# Substitutions in a minibinder against LAMTOR5

The surface covered by this binder had two parts: an exposed β-strand edge, whose backbone could pair with another strand, and an adjoining, largely hydrophobic helical face. It belonged to late endosomal/lysosomal adaptor and MAPK and MTOR activator 5 (LAMTOR5) from Hydroidolina.

Target sequence: MESKFQAQLEKLMKQDSVTGVVCGDSSGLPLAACGIATHRHAGLVSAIANQASKIFPSLNEVPIICIEGEKTNLLIRSEDKMVLGIFKTKV

Starting binder sequence: MVRVIRTKDSGYELEINFSGNYDPTIEDLEKILEKLEKPIKEFVEKYGPPLEEHPRVVMDVVVN

Here is the predicted structure of the unmutated complex.
Amino acid sequence: MESKFQAQLEKLMKQDSVTGVVCGDSSGLPLAACGIATHRHAGLVSAIANQASKIFPSLNEVPIICIEGEKTNLLIRSEDKMVLGIFKTKV
Amino acid sequence: MVRVIRTKDSGYELEINFSGNYDPTIEDLEKILEKLEKPIKEFVEKYGPPLEEHPRVVMDVVVN
């Protein structure tokens, strides 16, 4: 199962501008990481997603989170019991 | 800036822009997480819980 997550993240890495991908469960347990993303990112991505869900307490899902840096954007989204962090270069 | 955008497929999108000359590294994410709680609480207190169809919410988050 964990190796399947790694292969899925590696496919995401093939997309244009993607420089890193991390996947964790809802508690922040790292499941897989590729590129510039590390397992340490999983906990932070999950924690940020959990904080953002407080804006929408009546919804069953975490909103999509876009964190814009100067060179890199981080896209955070949640599916089922997983949280994905996708790092993309802005150029 | 924290921006909530309703989208057709995903429901809502939260956009966080931080004022500063950096990329989202581990240290940056730790700062964002630490500083995100207060702007969210202030938003909810001021406007109440967001309506499902609220098109946009903008907040600035400063990371030092």
């Amino acid at each position: 199962m964990e190796s399947k997550f790694q292969a899925q993240l590696e496919k995401l890495m093939k997309q244009d501008s993607v420089t890193g991908v991390v996947c964790g469960d809802s508690s922040g347990l790292p499941l897989a990481a590729c590129g510039i993303a590390t397992h340490r990112h999983a906990g932070l991505v999950s924690a940020i997603a959990n904080q953002a869900s407080k804006i929408f307490p009546s919804l069953n899902e975490v909103p999509i989170i876009c964190i814009e840096g100067e060179k890199t954007n981080l896209l955070i989204r949640s599916e089922d019991k997983m949280v994905l962090g996708i790092f993309k270069t802005k150029v | 800036m924290v921006r909530v955008i309703r989208t057709k497929d995903s429901g809502y999108e939260l956009e966080i822009n931080f004022s500063g000359n950096y990329d989202p590294t581990i240290e940056d994410l730790e700062k964002i997480l630490e500083k995100l709680e207060k702007p969210i609480k202030e938003f909810v207190e001021k406007y109440g819980p967001p309506l499902e169809e609220h098109p946009r919410v903008v907040m600035d988050v400063v990371v030092n």

Every structure and outcome described here came from computation, with nothing measured in the laboratory.

At the start, the second strand of the 64-residue binder paired with target Ile64, Cys66 and Glu68. Its helix lay along the target helix bearing Leu44, Ile48 and Ile55, and a binder loop met the target's turn at Glu70. Each new design was made from the best so far, the working design, and compared with it.

## E15R

Binder Glu15, on the second strand, sat near the like charge of target Glu68 and was changed to arginine. The score was essentially unchanged, and the substitution was not kept. Arg15 rested against target Cys66, but relieving the apparent repulsion brought no evident benefit.

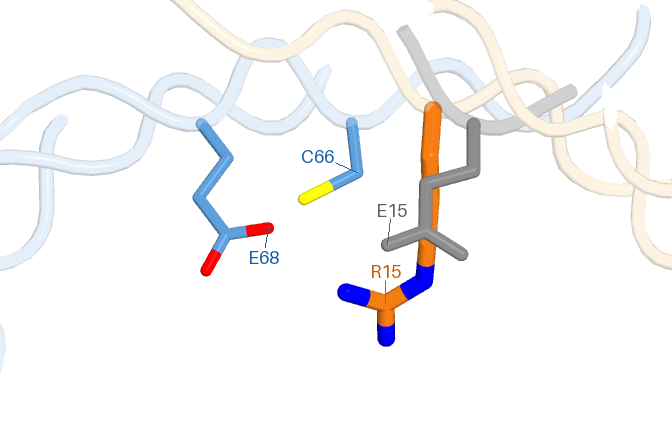
E15R near target Cys66 and Glu68, with the old side chain in gray, the new one in orange and target residues in blue. Throughout, dashed lines are the polar contacts of just the one model drawn; a bond that most other predictions lack is treated as absent in the text.

## Y12V and D23Y

Binder Tyr12 touched target Phe56, Leu59 and Pro63 and paired with Ile64, while binder Asp23 hydrogen-bonded to the target backbone from Glu70 to Thr72. With valine and tyrosine in their places, the design scored about level and was set aside. Val12 retained only Phe56, and Tyr23 exchanged the hydrogen bonds for contact with target Ile36 and Thr72. The new packing may have offset the losses.

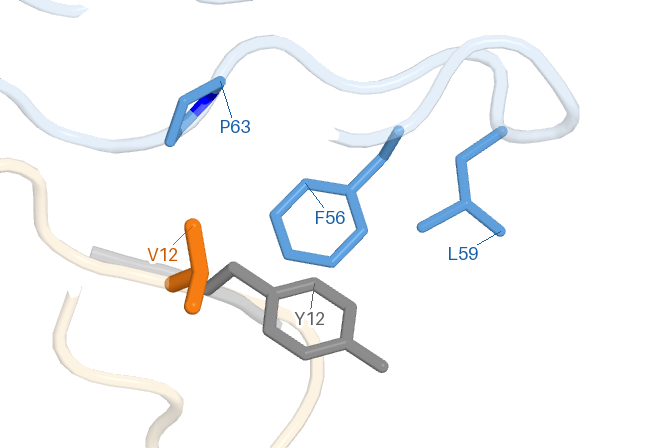
Y12V beside target Phe56, Leu59 and Pro63.

## R6F and K8S

Binder Arg6 and Lys8, on the first strand, had no steady contact with the target. Replacing them with phenylalanine and serine gave a design that was superior by the score, and it became the working design.

Phe6 settled among target Ala52, Ile55, Pro63 and Ile65, and Ser8 met Phe56. The pose also shifted: binder Arg3 gained a backbone hydrogen bond and a salt bridge with target Glu68, while binder Tyr12 lost its bond to Ile64, suggesting that the first strand was taking over the pairing. A nonpolar side chain probably suited the pocket between the target's helix and strand better than a charged one, although neither substitution was tested alone.

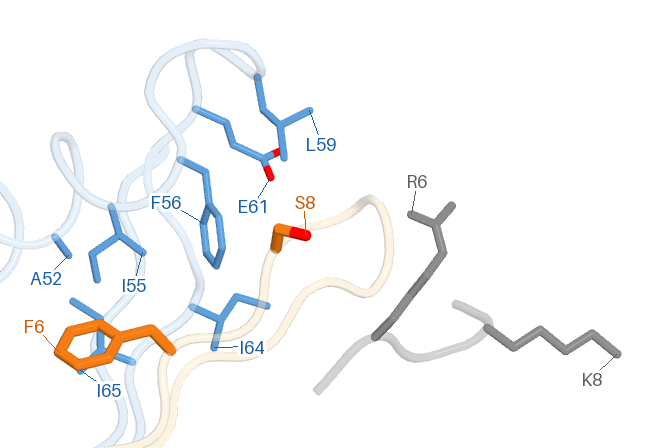
R6F and K8S, with the old binder laid onto the new pose, near target Ala52, Ile55, Phe56 and Ile65.

## D9K and Y22K

Two binder loop residues became lysine: Asp9, which made a backbone hydrogen bond to the similarly charged target Glu61, and Tyr22, whose backbone bonded to that of target Glu70. By the score this design was superior, and both substitutions were carried forward. Each lysine preserved the hydrogen bond and also leaned against its glutamate. Positive charge plausibly suited these acidic loops, but the gain could not be assigned to either lysine.

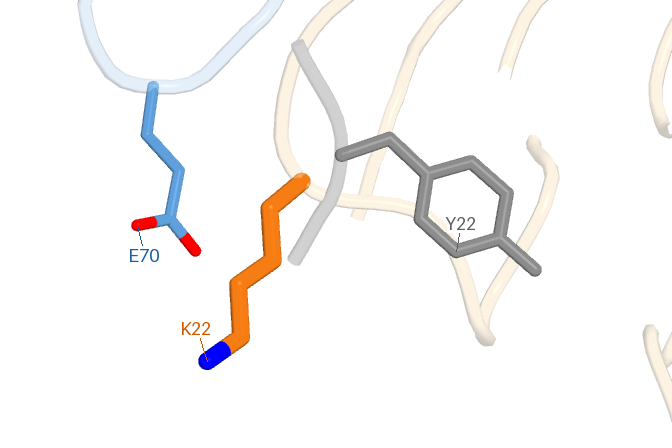
Y22K next to target Glu70.

## F6I

Binder Phe6, lodged among target Ala52, Ile55, Pro63 and Ile65, was changed to isoleucine. The two designs were comparable by the score, so phenylalanine stayed. Ile6 reached the same residues, which suggested that the pocket accepted hydrophobic bulk with or without an aromatic ring.

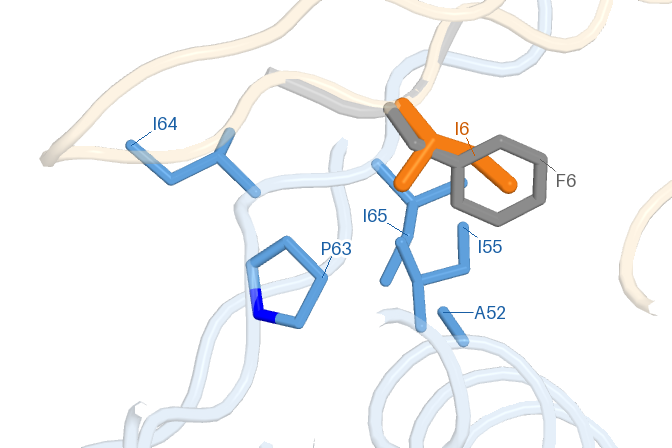
F6I among target Ala52, Ile55, Pro63 and Ile65.

## V2N and E37A

Binder Val2 only grazed target Ile67, Glu68 and Gly69, and binder Glu37, in the helix, just brushed Gln51. With asparagine and alanine there, the design was far inferior by the score and was dropped.

Asn2 formed a backbone hydrogen bond with target Glu68, and Ala37 made faint contact with Ile55. The pose moved, and binder Lys22 lost its hold on target Glu70. Altered strand pairing may have pulled that loop away, though either substitution could have been responsible.

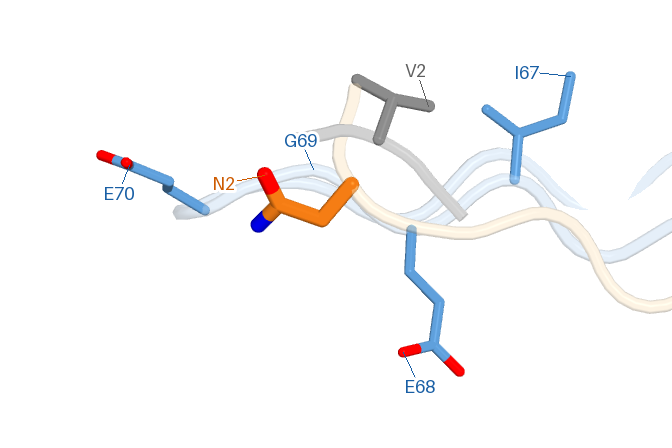
V2N alongside target Ile67, Glu68, Gly69 and Glu70.

## P50N

Binder Pro50, a loop residue that no longer touched the target consistently, was replaced by asparagine. The result proved superior by the score and became the working design. Asn50 made no lasting contact either, so the contacts did not explain the gain.

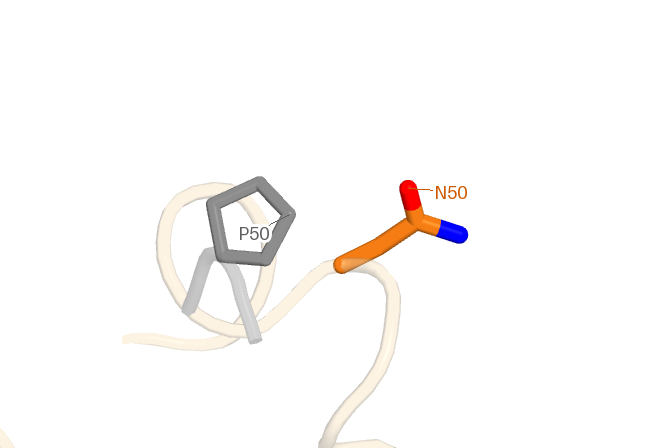
P50N, with the old binder laid onto the new pose and no target residue close enough to draw.

## G48A

Binder Gly48, in the helix, had no regular partner on the target and was changed to alanine. The score hardly moved, and glycine was retained. The added methyl group reached target Pro57, a contact apparently too small to matter.

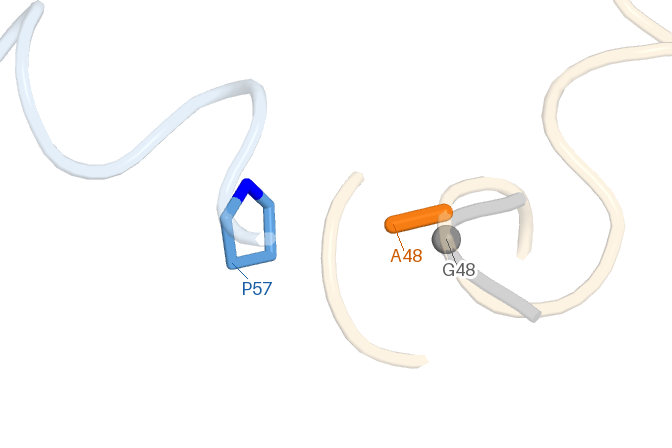
G48A near target Pro57.

## K22Y and E30D

Binder Lys22 lay against target Glu70 and bonded to its backbone, while binder Glu30 rested on target Leu44. Restoring tyrosine at 22 and shortening 30 to aspartate made the design inferior by the score, and neither was kept.

Tyr22 held the hydrogen bond but lost the packing, and Asp30 scarcely reached Leu44. Along the binder helix, Leu36 lost target Ile48 and Ile40 lost target Lys54. A less closely seated helix was one possible cause, but this design did not separate the two substitutions.

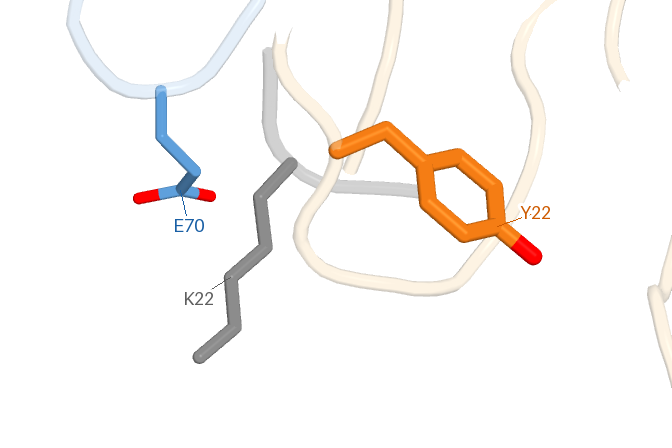
K22Y beside target Glu70.

## N21V

Binder Asn21, a loop residue without a steady target contact in the working design, became valine. This design was superior by the score and was carried forward. Val21 also stayed clear of the target. Elsewhere, binder Met1 gained a backbone hydrogen bond to target Glu70 and binder Pro24 met target Phe87, while binder Leu29 lost Leu44. The benefit may have been indirect, perhaps through the shape of the loop.

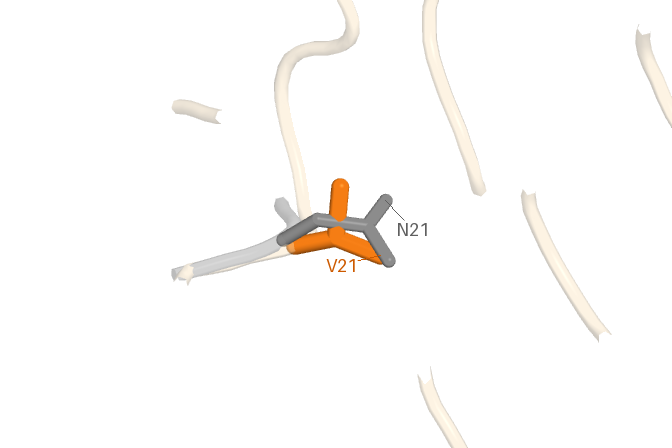
N21V, with no target residue near enough to be shown.

## K22Y

Binder Lys22, still against target Glu70, was now changed to tyrosine alone. The score showed no real difference, and lysine remained. Tyr22 kept both the backbone bond and the packing, so a positive charge seemed unnecessary here. This pointed toward E30D as the cause of the earlier loss, with the caution that neighboring position 21 had since changed.

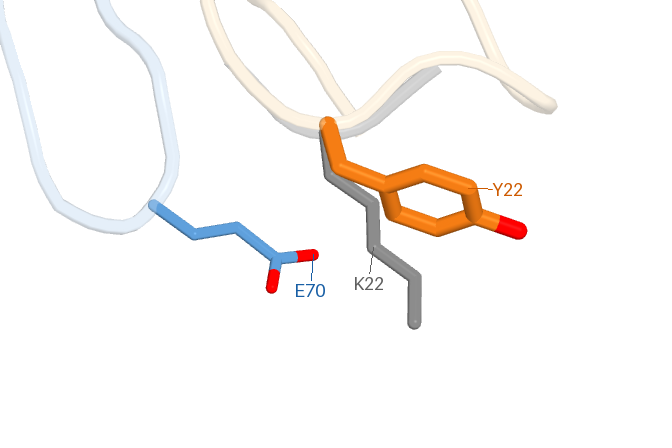
K22Y with target Glu70.

## E52K and E53K

Binder Glu52 and Glu53, in a loop with no stable hold from either on the target, both became lysine. The design was on a par with the working design by the score and was not adopted. Neither lysine found a target partner, which probably explained why so large a change in charge mattered so little.

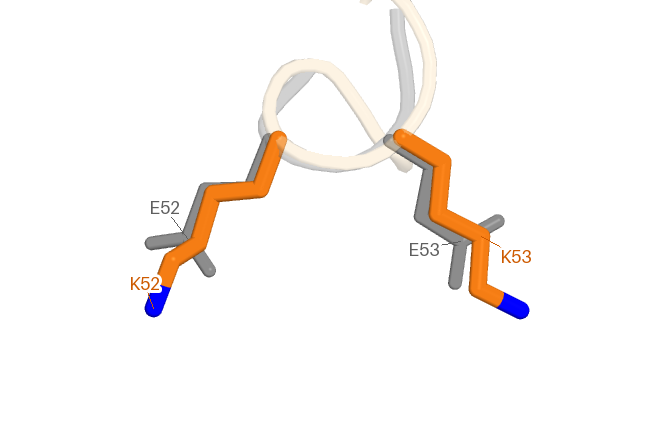
E52K and E53K, with no target residue within drawing range.

## D23N

Binder Asp23 nestled against target Gly69, Glu70 and Lys71 and hydrogen-bonded to the backbone from Glu70 to Thr72. Substituting asparagine left the score much as it was, so aspartate stayed. Asn23 lost the packing but preserved the hydrogen bonds, suggesting that a neutral amide could serve this turn about as well as a carboxylate.

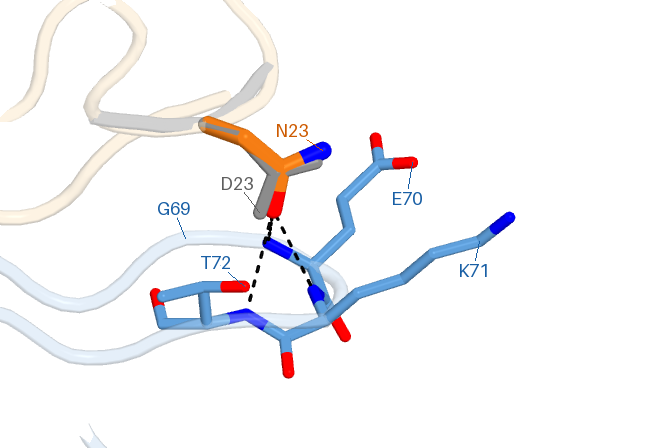
D23N at target Gly69, Glu70, Lys71 and Thr72.

## I26Y

Binder Ile26, near the start of the helix, touched target Arg40, His41 and Leu44. A tyrosine there was neither superior nor inferior by the score and was not retained. It met the same residues, so this end of the interface appeared to have room for a ring without rewarding it.

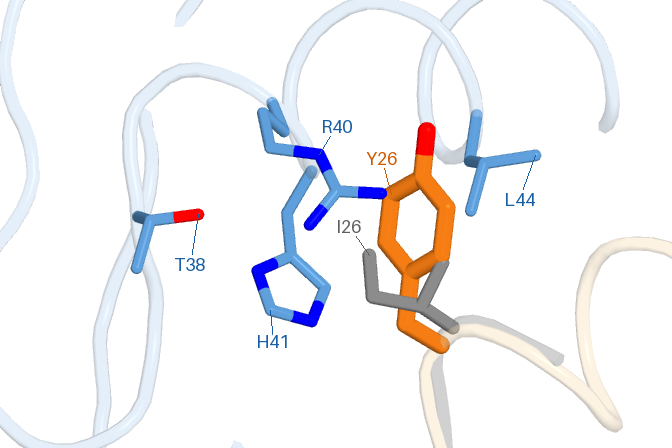
I26Y near target Thr38, Arg40, His41 and Leu44.

## R3E and Y12F

Binder Arg3, which made a salt bridge and a backbone hydrogen bond with target Glu68, became glutamate, and binder Tyr12, resting on target Phe56, became phenylalanine. The score stayed roughly the same, and the working design stood.

Glu3 kept the backbone bond despite facing a like charge, and Phe12 still touched Phe56. Backbone pairing seemed to matter more than the salt bridge, unless the two substitutions had offsetting effects.

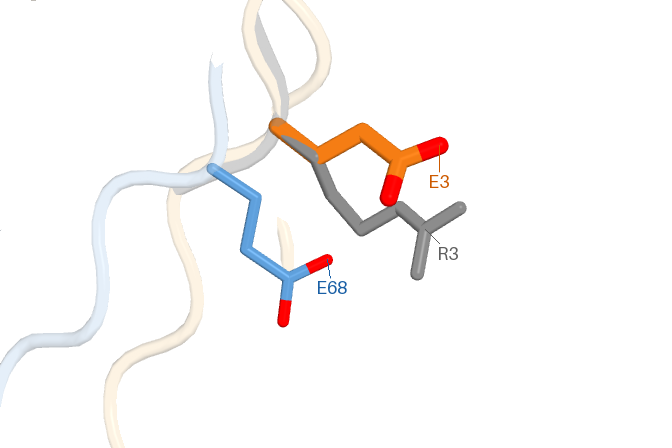
R3E opposite target Glu68.

## L14Y

Binder Leu14, on the second strand, lay against target Ile55 and was changed to tyrosine. By the score the designs were about equal, and leucine was kept. Tyr14 reached both Ile55 and Phe56, but binder Phe43 lost Phe56, so one contact may simply have replaced another.

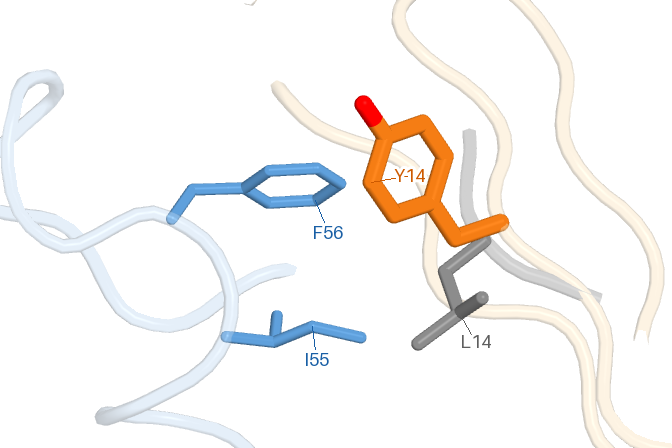
L14Y beside target Ile55 and Phe56.

## The final design

The best design overall carried R6F, K8S, D9K, N21V, Y22K and P50N. It was far superior to the starting design by the score, and its interface was predicted with confidence.

Final binder sequence: MVRVIFTSKSGYELEINFSGVKDPTIEDLEKILEKLEKPIKEFVEKYGPNLEEHPRVVMDVVVN

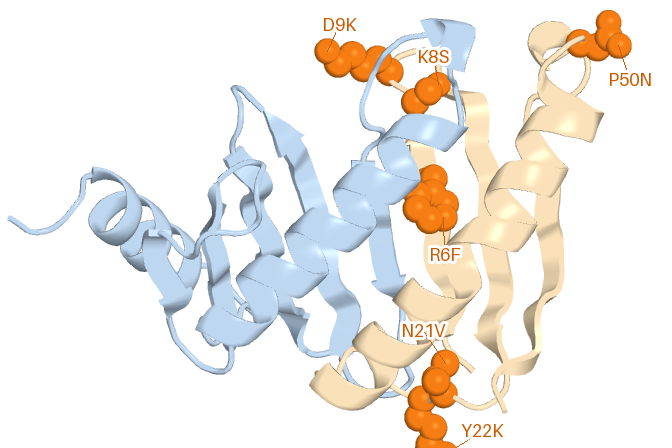
The final complex, with the target in pale blue, the binder in pale orange and side chains that differ from the start as orange spheres.

## What this target wants from a binder

The predictions favored a strand paired along the target's exposed edge, with binder Arg3, Ile5 and Thr7 bonded through the backbone to target Glu68, Cys66 and Ile64. They also favored a sizable hydrophobic residue at binder position 6, either phenylalanine or isoleucine, in the pocket of target Ala52, Ile55, Pro63 and Ile65.

Beside the strand, the largely nonpolar face of the binder helix, including Ile26, Leu33, Leu36, Ile40, Phe43 and Val44, covered the target from Arg40 to Pro57. In the binder loops, aspartate or asparagine at 23 hydrogen-bonded to the target's turn. Lysines at 9 and 22 were favored as a pair beside target Glu61 and Glu70, although tyrosine later served about as well at 22. Binder Val21 and Asn50 each helped without steady contacts of their own.

Larger rings at binder positions 14 and 26 and charge reversals at 15, 52 and 53 offered no predicted advantage. The combinations to avoid were K22Y with E30D, which came with lost contacts along the helix, and above all V2N with E37A, which shifted the modelled pose and separated binder Lys22 from target Glu70.